# Side-chain replacements in a minibinder against the toxin RelE

The binder covers a largely helical surface of the bacterial addiction module toxin RelE. Alanine, tryptophan and leucine side chains lie there among charged ones, and an adjoining loop presents a proline and a phenylalanine. The binder, 94 residues long, meets this surface with its first two helices.

Target sequence: MQRQWKVLLYETEAHECPVRSFLAKLDNREHAKTAAWIALLKEHGINLHRPFADLLEEGIHELRMKITGDQIRILYFFCYRDYIILTHSFLKTTDKVPGKEITRAKHYRADFLRRYGENSIRRLGNDII

Starting binder sequence: MSEEEKKREEERERMEKFMSGFIRATSRLLNKVLDNPNLSIEDKKDAVAARADFAADVFEAVEDHTGDVEMVEKYKKINEKEAKKLEKKLKKLM

All structures and binding effects described here are computed predictions, not measurements. Each trial makes one replacement in the working design, the best binder up to that point.

1. Asp57Pro replaces an aspartate in the binder's second helix that forms a salt bridge with target Lys33. Predicted affinity is far lower, and Asp57 stays. The variant cannot be placed reliably on the target. Proline removes the charge and lacks a backbone amide hydrogen, so it probably disturbs the helix as well.

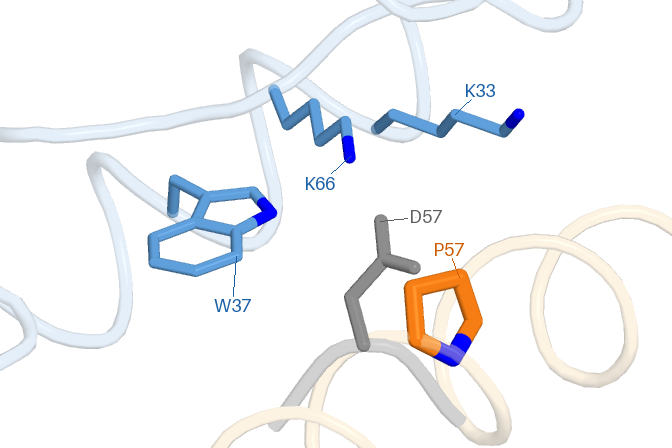
Asp57Pro is shown with the old side chain in gray, the new one in orange, and target Lys33, Trp37 and Lys66 in blue. Each close-up shows one of several predicted models, with close polar atoms joined by dashes; the text goes by what most predictions agree on, which may be fewer bonds.

2. Asp46Ser shortens a second-helix residue that rests against target Asn28. Predicted affinity is essentially unchanged, so the working design keeps Asp46. Serine also reaches Asn28, suggesting that this contact needs no negative charge.

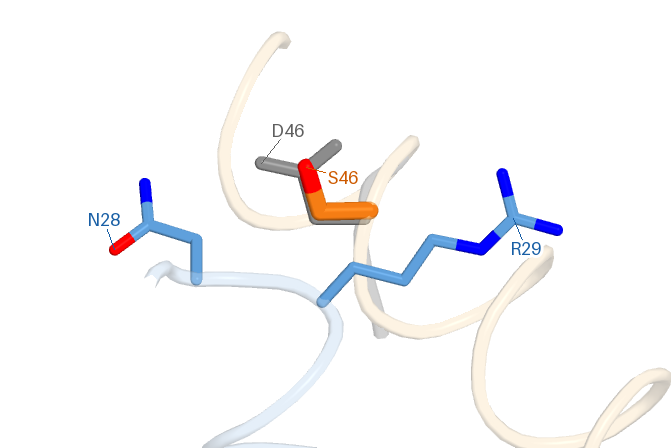
Asp46Ser is shown with target Asn28 and Arg29.

3. Asp53Ile puts a branched hydrocarbon in the second helix, where aspartate lies against target Lys33. The variant has lower predicted affinity and is set aside. No dependable bound structure emerges, but an acid plausibly suits the neighboring lysine better than a nonpolar group does.

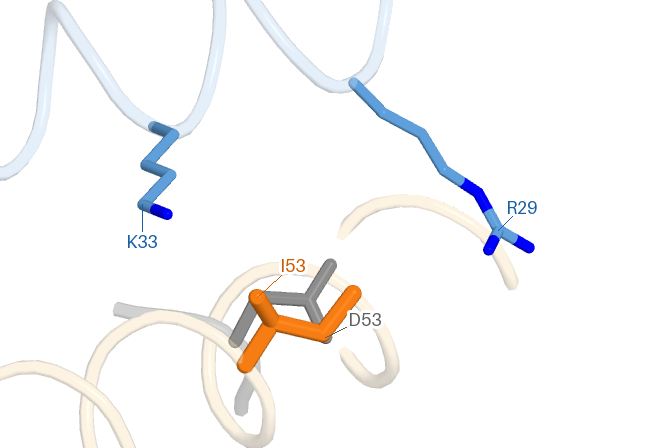
Asp53Ile is shown with target Arg29 and Lys33.

4. Val58Thr exchanges a methyl group for a hydroxyl on a second-helix residue touching target Phe52. Predicted affinity is lower, and valine is retained. Threonine still meets Phe52, so the likely cost is that of holding a polar group against a nonpolar ring.

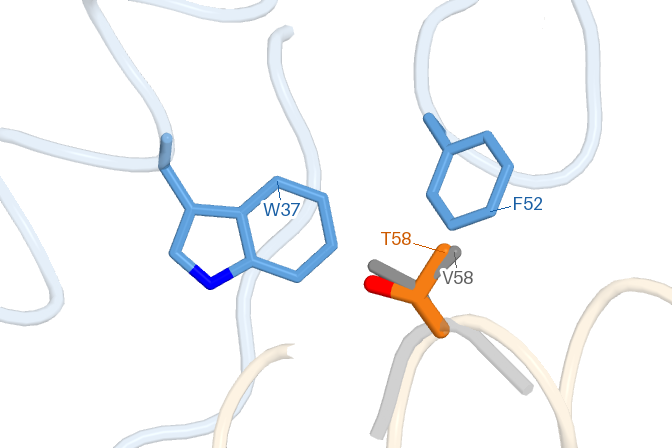
Val58Thr is shown with target Trp37 and Phe52.

5. Phe18Thr removes a first-helix aromatic ring that contacts target Leu40, His44, Leu48 and Phe52. Predicted affinity is far higher, and Thr18 enters the working design. Threonine touches only Phe52, while binder Met15 now reaches target Pro51. The bulky ring may have kept the helix from settling against the target loop, despite its many contacts.

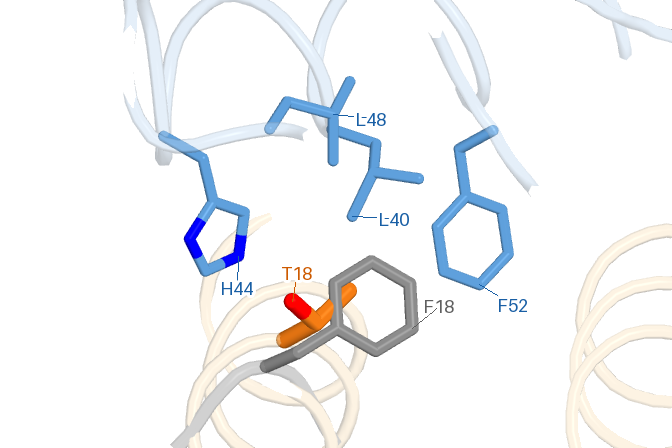
Phe18Thr is shown with target Leu40, His44, Leu48 and Phe52.

6. Val58Met lengthens a side chain that now contacts both Trp37 and Phe52 of the target. The result is lower predicted affinity, so Val58 remains. Methionine keeps the Phe52 contact but loses Trp37. Together with the threonine result, this suggests a site suited to a side chain that is both compact and nonpolar.

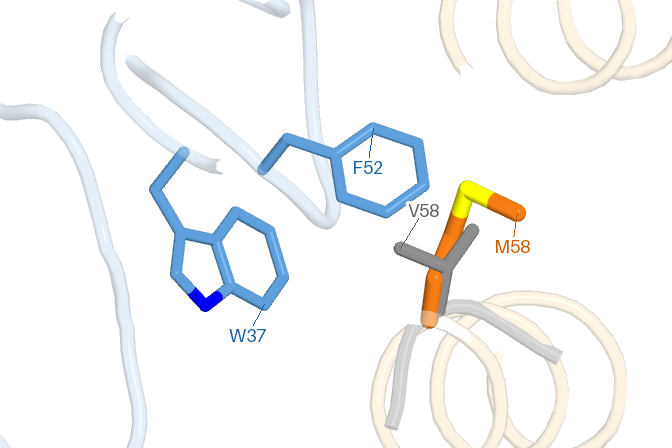
Val58Met is shown with target Trp37 and Phe52.

7. Ala61Ile enlarges a second-helix residue that sits against target Pro51. Predicted affinity is higher, and the replacement is carried forward. Isoleucine contacts target Trp37 and Phe52 as well as Pro51, although binder Met15 loses its contact with that proline. Fuller coverage of this nonpolar patch probably accounts for the gain.

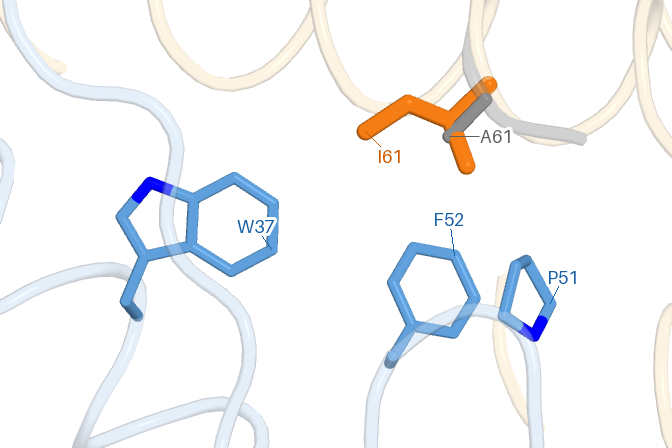
Ala61Ile is shown with target Trp37, Pro51 and Phe52.

8. Glu60Met replaces the second-helix glutamate that forms a salt bridge with target Lys66. Predicted affinity hardly moves, and Glu60 is kept. Methionine finds no lasting partner; binder Met15 regains target Pro51, and binder Thr18 loses a contact it had acquired with target His44. The bridge may contribute little, as is common for ion pairs exposed to water.

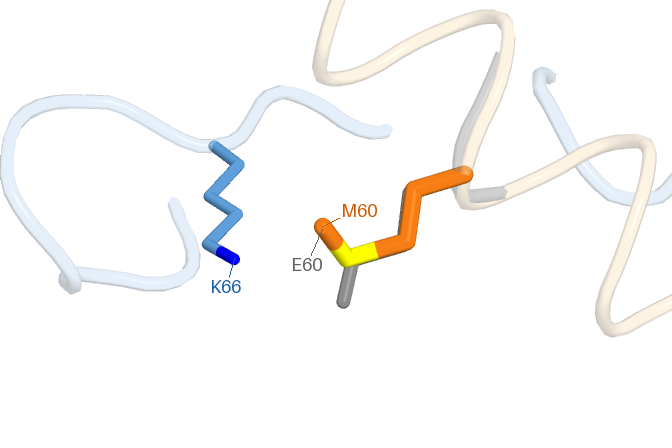
Glu60Met is shown with target Lys66.

9. Phe54Ile removes a second-helix ring that lies across target Ala36, Trp37 and Leu40. With predicted affinity about the same, the working design is unaltered. Isoleucine contacts target Lys33, Ala36 and Trp37, and the Lys33 salt bridge passes from binder Asp57 to Asp53. Binder Phe22 and Met15 gain target Leu40 and Pro51, respectively, while binder Thr18 loses its contact and backbone hydrogen bond with target His44. These changes may offset one another.

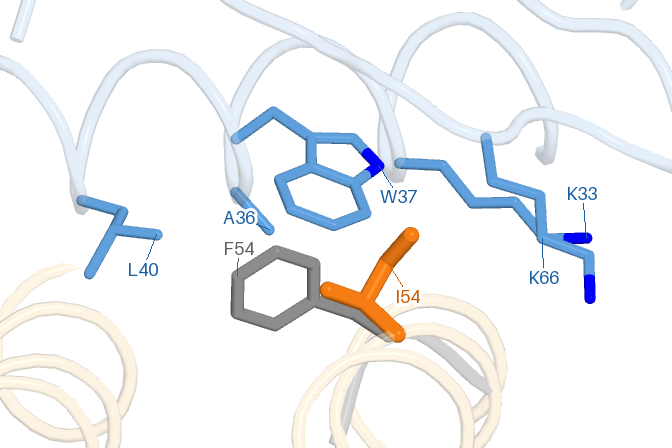
Phe54Ile is shown with target Lys33, Ala36, Trp37, Leu40 and Lys66.

10. Asp57Ser substitutes a small, neutral side chain for the aspartate paired with target Lys33. Predicted affinity is much lower, and the aspartate stays. Serine only grazes target Trp37, and the salt bridge between binder Glu60 and target Lys66 also disappears. Binder Met15 gains target Pro51 as binder Thr18 loses its packing against target His44. Leaving both lysines without their partners is a plausible cause.

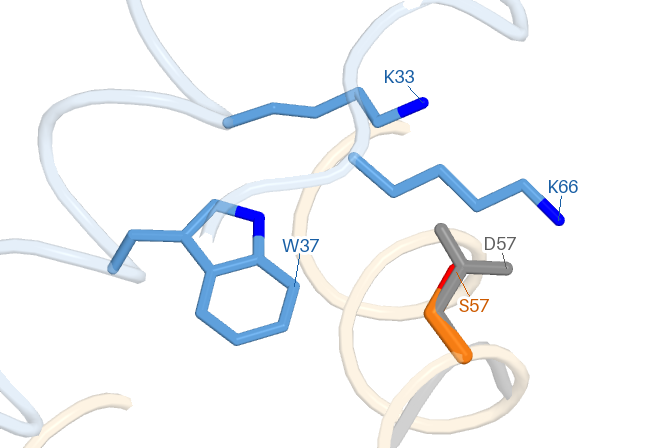
Asp57Ser is shown with target Lys33, Trp37 and Lys66.

11. Phe54Val puts a small branched residue in place of the ring covering target Ala36, Trp37 and Leu40. Predicted affinity is higher, and Val54 joins the working design. Like isoleucine, valine contacts target Lys33, Ala36 and Trp37. Binder Phe22 and Met15 again gain their contacts, and binder Asp53 takes over the Lys33 bridge from Asp57. Packing is lost between binder Thr18 and target His44, and between binder Ile61 and target Trp37. The smaller side chain may fit more easily, but the contacts do not clearly explain its advantage over isoleucine.

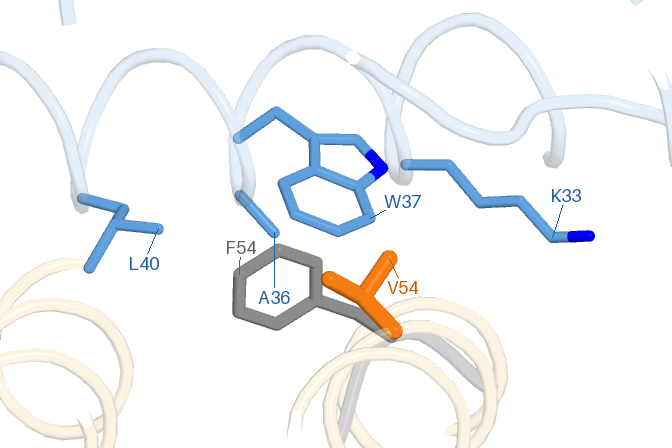
Phe54Val is shown with target Lys33, Ala36, Trp37 and Leu40.

12. Val62Thr introduces a hydroxyl at another second-helix valine touching target Phe52. There is no appreciable change in predicted affinity, and Val62 is retained. Threonine only brushes the ring, which suggests that this contact matters less than the one at binder position 58.

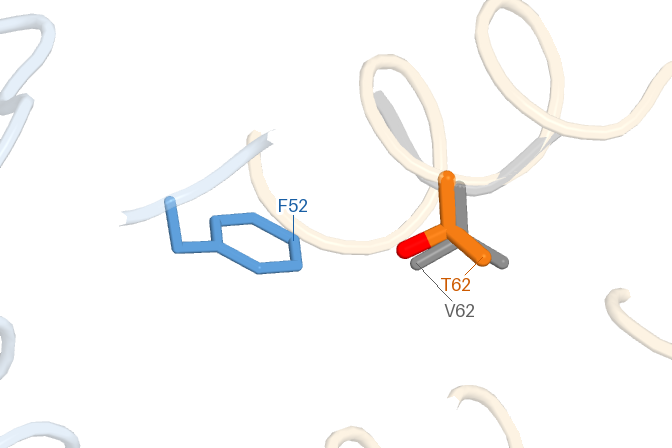
Val62Thr is shown with target Phe52.

13. Thr18Leu places a larger, nonpolar residue where threonine meets target Phe52. Predicted affinity is comparable, so Thr18 stays. Leucine contacts target Leu40 and Phe52 and makes a backbone hydrogen bond to target His44. Since both residues serve, the earlier gain probably owed more to removing phenylalanine than to adding a hydroxyl.

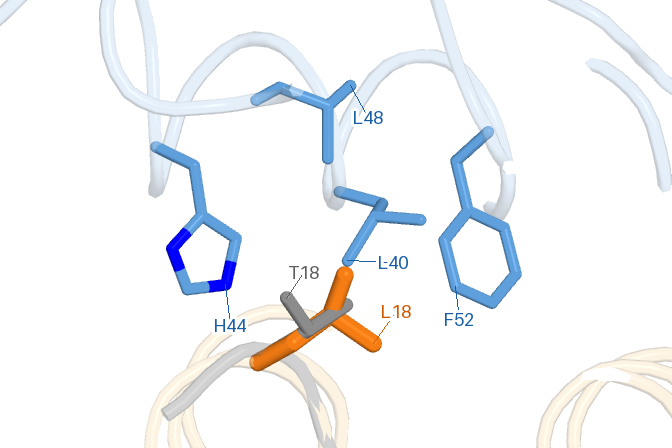
Thr18Leu is shown with target Leu40, His44, Leu48 and Phe52.

14. Phe22Tyr adds a hydroxyl to the first-helix ring resting on target Leu40. This leaves predicted affinity about where it was, and Phe22 is kept. Tyrosine makes the same contact, so the shared ring appears to do the packing.

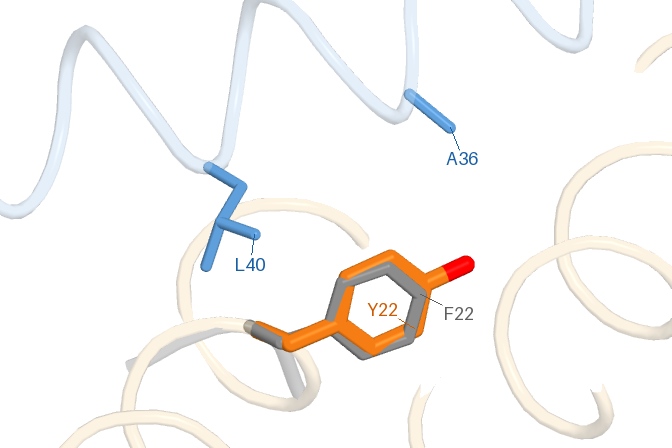
Phe22Tyr is shown with target Ala36 and Leu40.

15. Asp46Lys reverses the charge of a residue now in only glancing contact with target Asn28, Arg29 and Ala32. Predicted affinity holds roughly level, and Asp46 remains. Lysine touches the same residues just as lightly, while binder Ala49 loses contact with Arg29. Tolerance of aspartate, serine and lysine suggests a peripheral position.

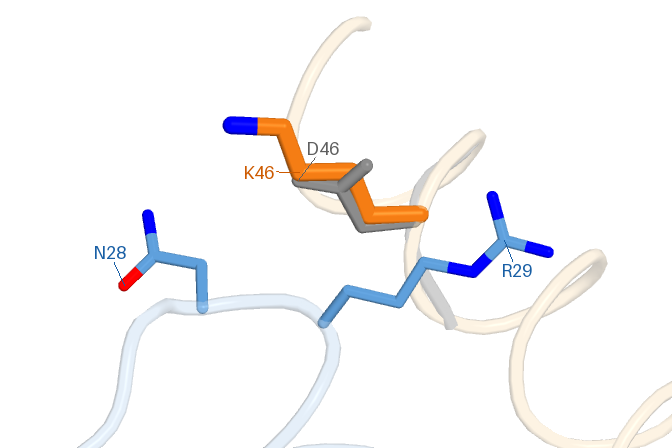
Asp46Lys is shown with target Asn28 and Arg29.

16. Asp57Gln neutralizes an aspartate that now lies against target Trp37 and Lys66 and forms a salt bridge with the latter. Predicted affinity is little changed, and the working design keeps Asp57. Glutamine preserves the Trp37 contact and hydrogen-bonds to the backbone of Lys66. It may serve where serine did not because it reaches farther, or because binder Asp53 now pairs with target Lys33.

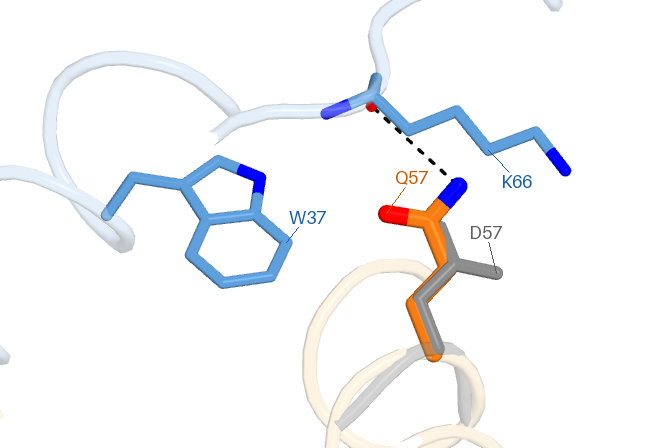
Asp57Gln is shown with target Trp37 and Lys66.

The best design in the series carries Phe18Thr+Phe54Val+Ala61Ile. Its predicted affinity is far higher than that of the starting binder, and its interface is modelled with confidence.

Final binder sequence: MSEEEKKREEERERMEKTMSGFIRATSRLLNKVLDNPNLSIEDKKDAVAARADVAADVFEIVEDHTGDVEMVEKYKKINEKEAKKLEKKLKKLM

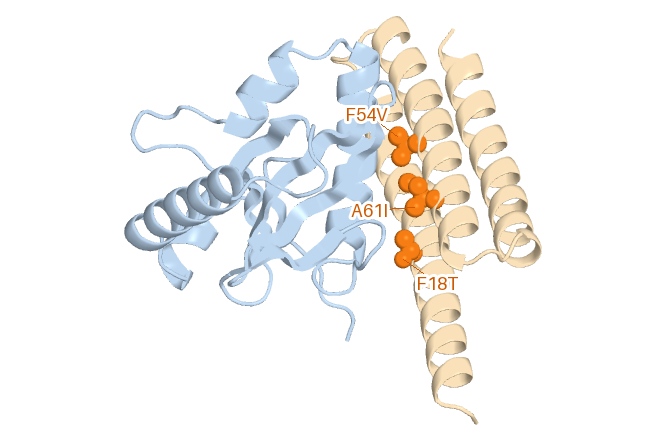
The final complex is shown with the target in pale blue, the binder in pale orange, and side chains that differ from the start as orange spheres.

Against this face of RelE, the predictions favor closely fitted aliphatic side chains on the binder's second helix: valine at 54 against target Ala36 and Trp37, valine at 58 against Trp37 and Phe52, and isoleucine at 61 against Pro51 and Phe52. On the first helix, they favor threonine or leucine at 18, and accept phenylalanine or tyrosine at 22 over target Leu40.

Beside this patch, they favor polar partners for the target's basic residues: aspartate at binder position 53 for target Arg29 and Lys33, and aspartate at 57 for target Lys66, with glutamine an alternative at 57 in the final design. Binder positions 46, 60 and 62 tolerate the replacements tried. The predictions argue against phenylalanine at 18, isoleucine at 53, proline or serine at 57, and threonine or methionine at 58.